User: How can a small helical binder cover a greasy patch ringed by charged side chains? My target is a HEAT repeat domain-containing protein from Verrucomicrobiota.

Target: MRISRQQKLWTAWGGCALLIAMLAIAYFSGHIQFMNPANALRSQAEPDRFDGLIYIANKGTEGRRWQYLVIQTLSNDPSPDIREMAVITLRELGKDAESMKCLRKCLATEKEAIVKEAIKDLLWQWQP

Starting minibinder: MSPEEKRIIVDILLEAVKVLKDILKIAGPTGDPEAKKEIEEILSVLREIQKNLFKLKFEIENQ

Structure prediction before any mutation:
């Protein structure tokens, strides 16, 4: 049984429209759901703390309201992966004097190479 | 490809990964322990992809 070119095109377009609609629904559902990054960063589970930092980083400069949490995390979090993500997050918040002060202080005491290199790279980018 | 075009692509990819993570978190509670474990492994990979995309964005804006 032959399917017309018109029927094949309608089937393909219907499939694309359905996929786009499902992605749009998931996108708006995710955008409407608030995460509280303060609660995420207090979690004992590393993936929750990582997701908190990702949420703040995705806000860009609008995430500056949580800068204090990101600085606290860089200074105190026991996981080098979380501290590295905190550096990445500070970069997404934008150049700031308090962030630079924290980065210089943390560079002096940081022992993990991957975190030290992230700090150095950001301080180099932000130097006058 | 210009640095601005690269930045736009990275931002689109960051949004797509974010949406995919949100879908998996909504659909993830199933009660099946093997399915839950597989979803958590996928989420772990998506977190690494997100981190690497932010690093790439930094590299693009640096040069």
């Amino acid at each position: 049984m032959r399917i017309s070119r018109q029927q094949k095109l309608w089937t393909a377009w219907g499939g694309c429209a359905l996929l786009i609609a499902m992605l749009a629904i998931a996108y708006f559902s995710g955008h409407i759901q608030f995460m509280n990054p303060a609660n995420a960063l207090r979690s004992q589970a590393e993936p929750d703390r990582f997701d908190g930092l990702i949420y703040i980083a995705n806000k860009g400069t609008e995430g500056r309201r949580w800068q204090y949490l990101v600085i606290q995390t860089l200074s105190n979090d026991p996981s080098p992966d979380i501290r590295e993500m905190a550096v990445i997050t500070l970069r997404e918040l934008g150049k700031d004097a308090e962030s630079m002060k924290c980065l210089r202080k943390c560079l002096a005491t940081e022992k993990e190479a991957i975190v030290k290199e992230a700090i150095k790279d950001l301080l180099w980018q932000w130097q006058p | 490809m210009s640095p601005e075009e690269k930045r736009i692509i990275v931002d689109i990819l960051l949004e797509a990964v974010k949406v995919l993570k949100d879908i998996l978190k909504i659909a993830g509670p199933t009660g099946d322990p093997e399915a839950k474990k597989e979803i958590e492994e996928i989420l772990s990979v998506l977190r690494e992809i997100q981190k690497n995309l932010f690093k790439l964005k930094f590299e693009i804006e640096n040069q």

Advisor: Its second helix lies across the target's F50, I54, M85 and I88, while salt bridges reach target D51, E84, R91 and E92. All structures and binding outcomes here are computed, not measured.

User: Binder residues D22, P29 and G31 have no steady contact with the target. Does D22Y/P29A/G31S raise binding?

Advisor: It is predicted to, and this mutant becomes the baseline for further substitutions. Y22 rests against target A26 and S29, and binder R47 gains packing with target D51 and I54, though binder F54 leaves I54. A29 and S31 make no contact, and no single substitution can take the credit.

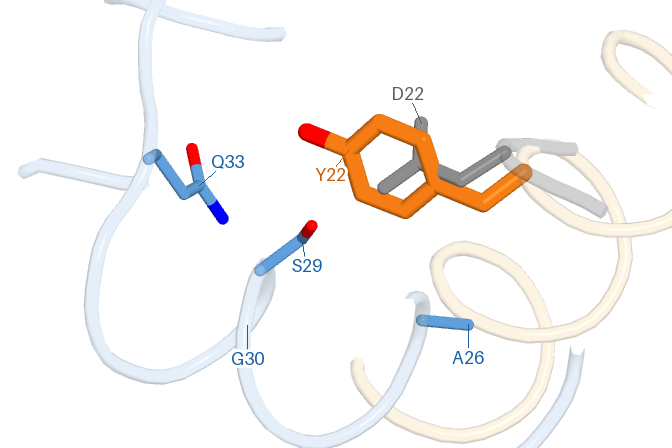
D22Y near target A26, S29 and Q33, with the old side chain gray, the new one orange and target residues blue. Throughout, dashed lines are the polar contacts of just the one model drawn; the text follows the consensus of the predictions, so the two can differ.

User: Binder F54 sits among target A57, N58, M85, I88 and E92, E61 grazes target R91 and Q125, and A27 has no partner. Can A27L/F54R/E61Y out-bind the baseline?

Advisor: No, it is predicted to fall far short. No reliable binding mode emerges. Burying a charge beside methionine and isoleucine is a plausible cause, though the other substitutions may contribute.

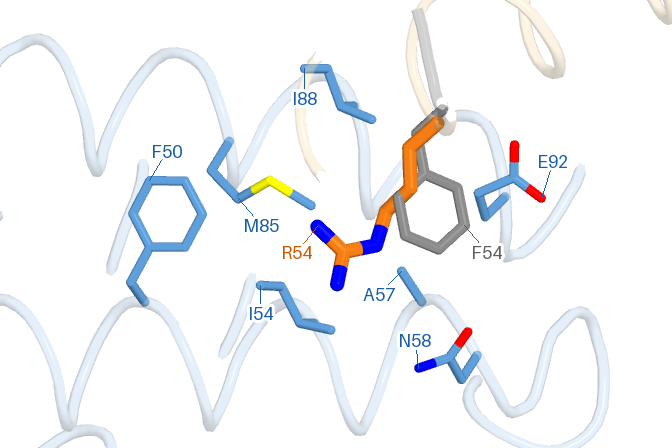
F54R laid onto the earlier pose, among target A57, N58, M85, I88 and E92.

User: Binder R47 lies against target P47, F50 and I54 and pairs with D51. K55 meets target E84 and I88, and F58 meets target R91, D121 and Q125. Characterise the outcome of R47M/K55R/F58R.

Advisor: Severely impaired binding is predicted, with no dependable placement. Methionine cannot keep the salt bridge to D51, and R58 may repel target R91.

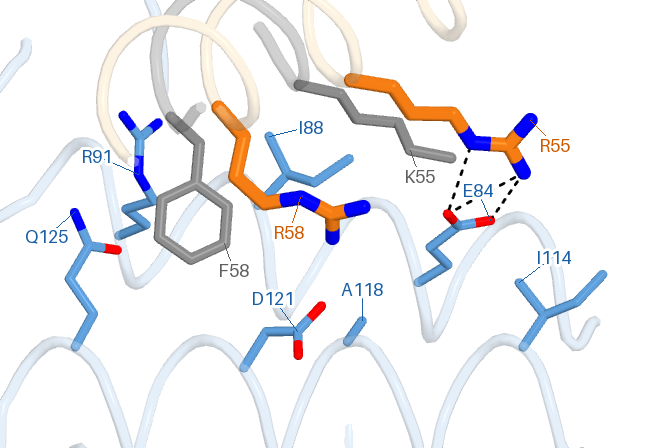
F58R and K55R near target E84, I88, R91, D121 and Q125.

User: Rate F58A alone, which removes the ring lying against target R91, D121 and Q125: helps, hurts, or neutral?

Advisor: It helps predicted binding and joins the baseline. A58 still touches R91, and binder N62 now reaches Q125. A smaller side chain may let this end of the helix settle more comfortably.

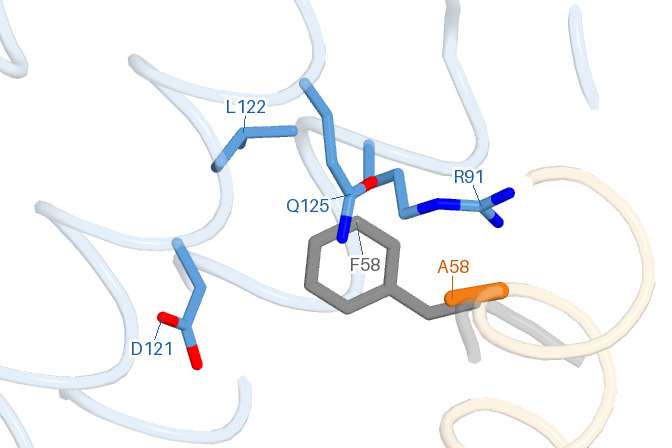
F58A beside target R91, D121, L122 and Q125.

User: Binder Y22 now touches target A26, S29 and Q33, R47 bridges to target D51, and A58 meets target R91. Does Y22S/R47Y/A58D raise binding?

Advisor: It doesn't; predicted binding drops sharply. S22 only brushes A26, Y47 hydrogen-bonds to target E46, and D58 pairs with R91. The binder shifts, its K51 leaving target E84, M85 and I88 for D81. Losing the arginine's hold on D51 may permit that slide.

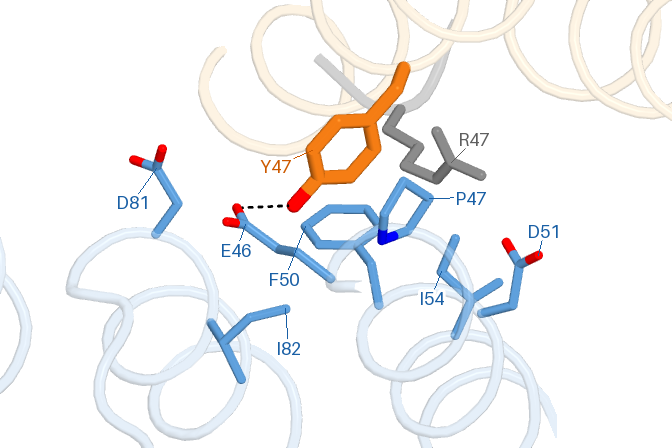
R47Y near target E46, P47, F50, D51 and D81.

User: Can R47K/N62R beat the baseline? It changes that same arginine and the asparagine resting on target Q125.

Advisor: No, it falls far short in the predictions. K47 keeps the D51 bridge and target F50 but loses target P47 and I54, while R62 still meets Q125. Charge alone may not replace arginine's broad, flat end, although N62R could share the blame.

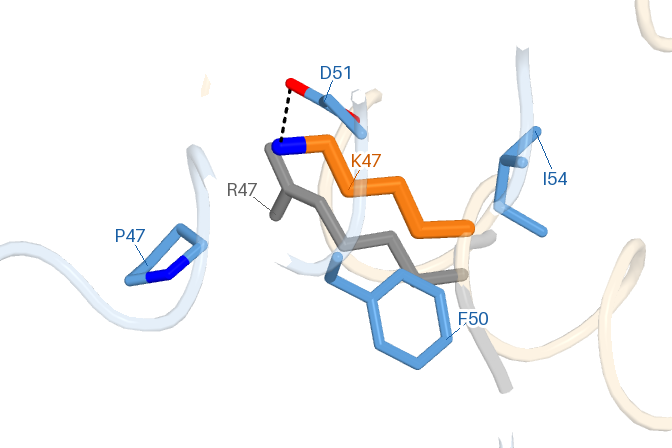
R47K beside target P47, F50, D51 and I54.

User: Binder K21 and R47 both pair with target D51, and E15 skims target Y27 and H31. How would you characterise E15Y/K21L/R47M?

Advisor: Modelled binding is greatly impaired. The complex has no trustworthy arrangement, probably because D51 loses two positive partners at once.

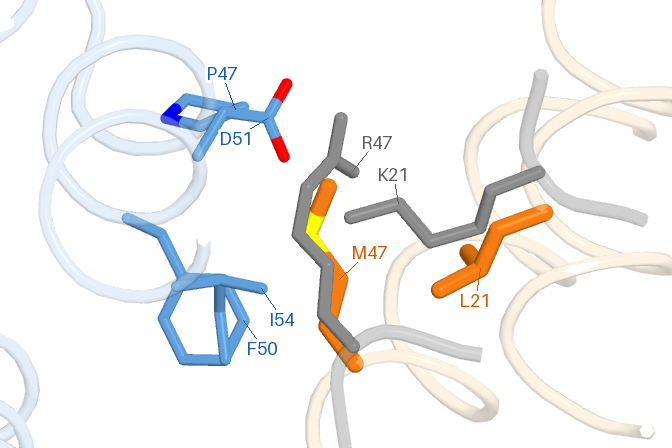
R47M and K21L near target P47, F50, D51 and I54.

User: Neither D11 nor E38 of the binder steadily touches the target. Is D11L/E38L helpful, harmful or neutral?

Advisor: Helpful, by prediction, and both substitutions are carried forward. Neither leucine contacts the target. Binder Y22 gains target I32, and binder K57 approaches the like-charged target R91, but these contacts don't explain the gain.

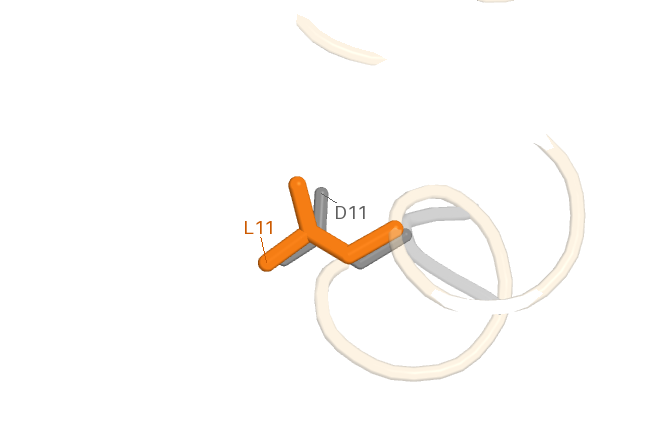
D11L, with no target residue close enough to draw.

User: Say whether F54Q raises binding. The binder's ring nestles among target A57, N58, M85, I88 and E92.

Advisor: It doesn't; it greatly lowers computed binding, leaving the binder's placement uncertain. This substitution stands alone, so it suggests that polar glutamine cannot supply the hydrophobic bulk this pocket needs.

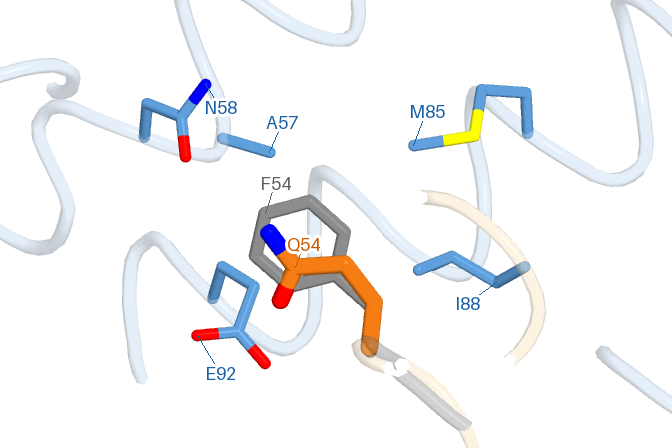
F54Q laid onto the earlier pose, among target A57, N58, M85, I88 and E92.

User: Binder V19 has no regular partner in the baseline. Can the V19I mutant bind better?

Advisor: No, the prediction is roughly a tie, so valine stays. I19 reaches target I25 and A26 while binder Y22 loses target I32, perhaps an even trade.

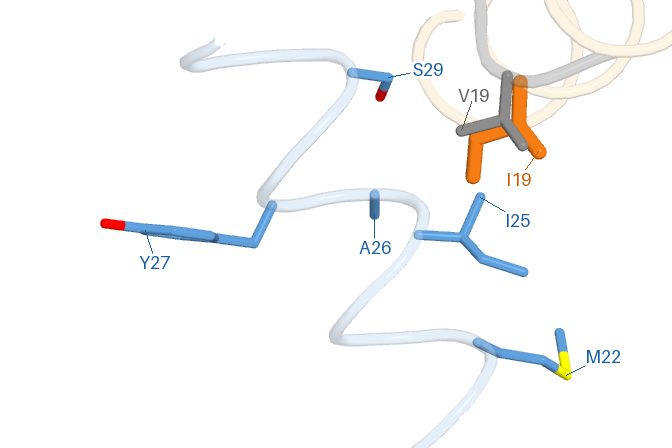
V19I near target M22, I25, A26 and Y27.

User: Binder E15 now contacts nothing on the target, R47 holds target P47, F50 and D51, and E61 pairs with target R91. Characterise E15S/R47K/E61D.

Advisor: Heavily impaired binding is expected. S15 stays free and D61 keeps its bridge, but K47 abandons D51 for target D81. Binder K51 loses target M85, and N62 loses its hydrogen bond to target Q125. Lysine again looks a poor stand-in, though it is not isolated.

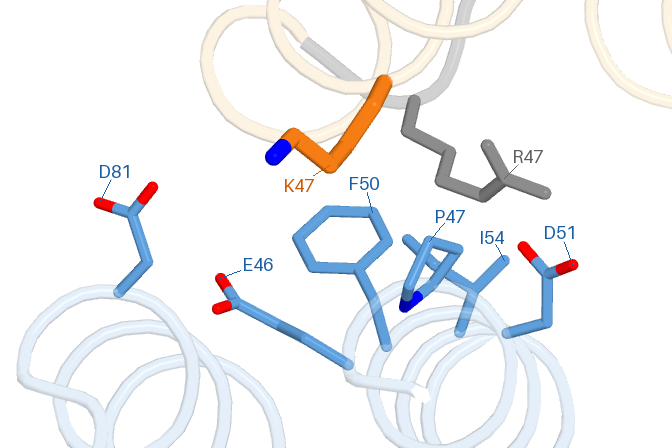
R47K near target P47, F50, D51 and D81.

User: Binder Q50 leans on target I54 and A58 on target R91, while V19 is free. How does V19L/Q50N/A58I rate?

Advisor: It hurts predicted binding. N50 and I58 keep the same partners, and L19 adds target A26. The contacts don't explain the loss, though bulk at binder position 58 is a candidate.

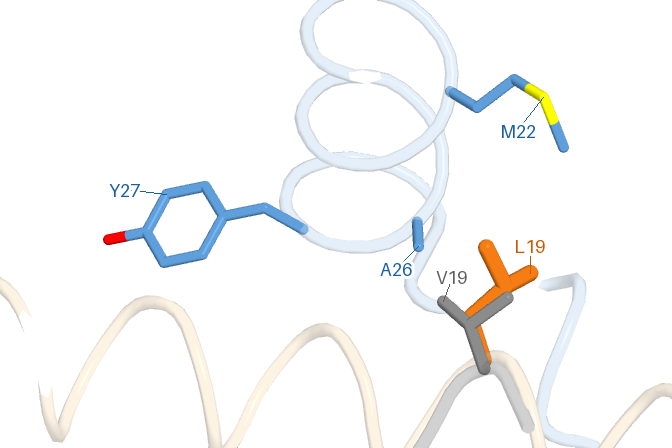
V19L near target M22, A26 and Y27.

User: Does V19I/Y22L strengthen binding? Of the two binder residues, only Y22 touches the target, at I32 and Q33.

Advisor: It doesn't; modelled binding is about flat, and the baseline stands. I19 finds target L23, while L22 hardly reaches Q33, suggesting that the tyrosine's contacts are replaceable.

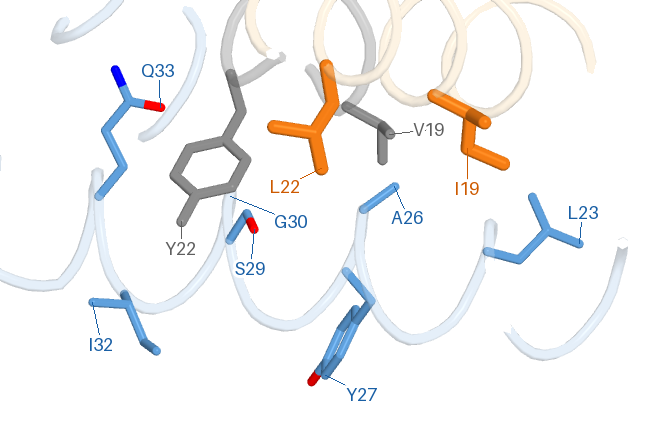
Y22L and V19I near target L23, A26, I32 and Q33.

User: Can Q50E, changing the glutamine against target I54, out-bind the baseline?

Advisor: No, they are predicted to be about level, so glutamine stays. E50 keeps I54 but sits near the negative target D51, and binder R47 and K51 lose some packing. The added charge seems tolerated.

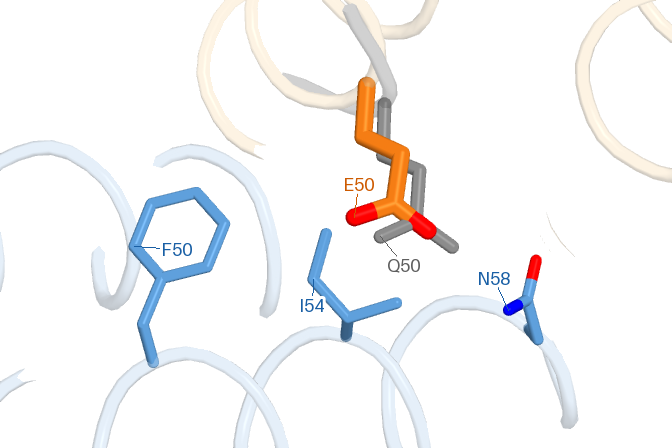
Q50E beside target F50, I54 and N58.

User: Characterise V19F/Y22N, replacing the free valine and the tyrosine on target I32 and Q33.

Advisor: Computed binding is essentially unchanged, and neither substitution is kept. Neither new residue holds a target contact, so this stretch of the first helix probably contributes little directly.

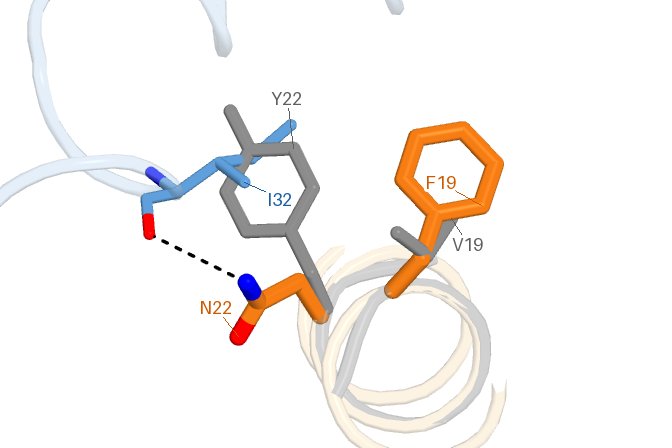
Y22N and V19F near target I32, with the old binder laid onto the new pose.

User: Binder R47 pairs with target D51, while A58 touches target R91 and E61 bridges to it. Rate R47E/A58G/E61R.

Advisor: It hurts badly in the predictions. E47 faces D51 with a like charge, R61 loses contact, and G58 only brushes target R91 and Q125. Breaking both salt bridges is the likely cost, and glycine may also loosen the helix.

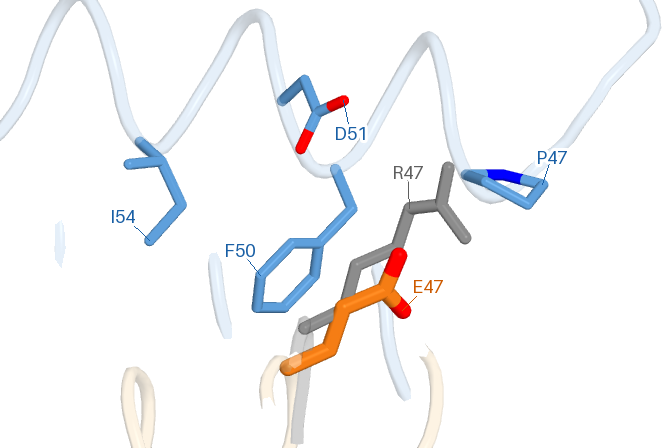
R47E beside target P47, F50, D51 and I54.

User: Does Q50L/A58S raise binding? The old residues meet target I54 and R91, respectively.

Advisor: It doesn't; expected binding falls. L50 keeps I54 and S58 hydrogen-bonds to target R91 and Q125, but binder F54 loses target N58 and Y22 loses target I32. The new hydrogen bonds may not repay the cost of shedding water.

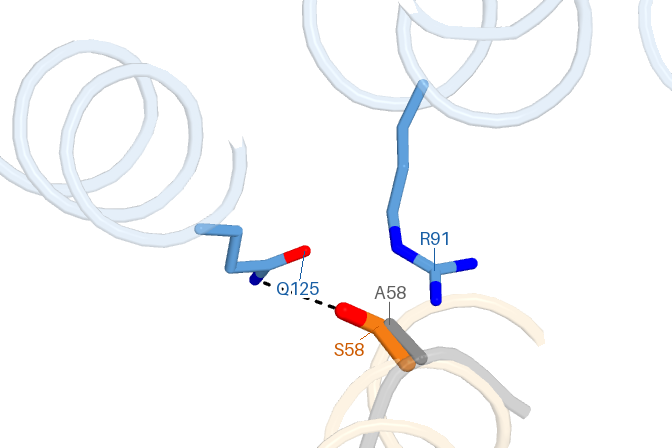
A58S beside target R91 and Q125.

User: Binder A58 touches only target R91. Can A58Y outdo the baseline?

Advisor: No, it is predicted to fall short. Y58 contacts target R91, D121 and Q125 and hydrogen-bonds to the D121 backbone, while binder Y22 loses target Q33. As with phenylalanine here, a large ring may gain local contacts at the expense of overall fit.

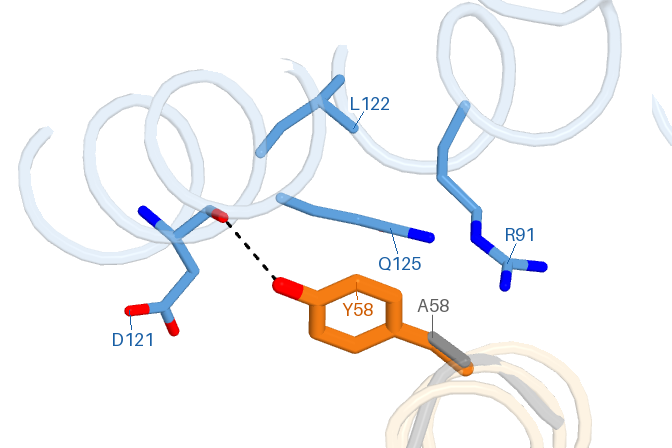
A58Y beside target R91, D121, L122 and Q125.

User: Binder E15 is free, K25 pairs with target D51, and F54 fills the pocket by target M85 and I88. Characterise E15M/K25Y/F54L.

Advisor: Predicted binding is impaired. M15 makes no contact, Y25 replaces the salt bridge with a hydrogen bond, and L54 retains only target I88 and E92. Binder Y22 also loses its partners. Leucine probably underfills the pocket, though the lost charge may matter too.

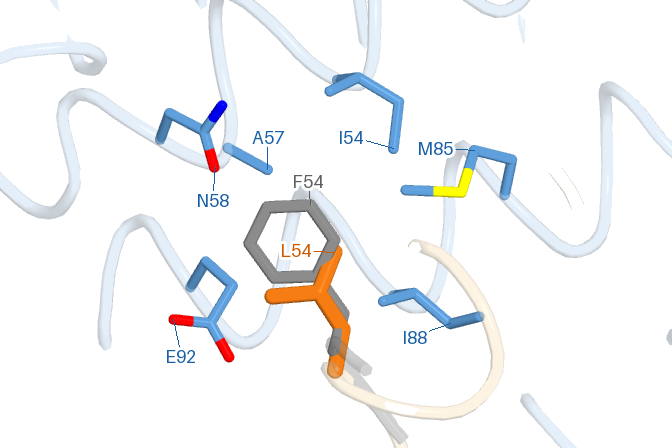
F54L among target A57, N58, M85, I88 and E92.

User: Which design comes out best overall?

Advisor: The one carrying D11L/D22Y/P29A/G31S/E38L/F58A. It has a confidently modelled interface and is predicted to bind far better than the start.

Final sequence: MSPEEKRIIVLILLEAVKVLKYILKIAGATSDPEAKKLIEEILSVLREIQKNLFKLKAEIENQ

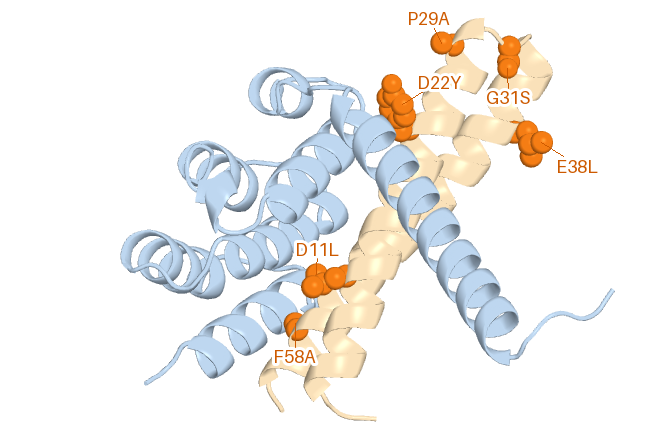
The final complex, with the target pale blue, the binder pale orange and side chains that differ from the start as orange spheres.

User: What does this target want from a binder?

Advisor: The predictions favor a hydrophobic anchor surrounded by matched charges. Binder F54 provides the anchor against target M85 and I88. Binder R47, with K21 and K25, engages target D51; every mutant lacking that arginine fares far worse, though each carries other changes. Binder K51 and K55 pair with target E84, K57 with target E92, and E61 with target R91, but none of these bridges is tested alone.

Alanine is favored at binder position 58, while positions 19 and 22 tolerate variety. The predictions argue against polar or charged replacements for binder F54, aromatic bulk at binder position 58, and removing positive charge from around target D51.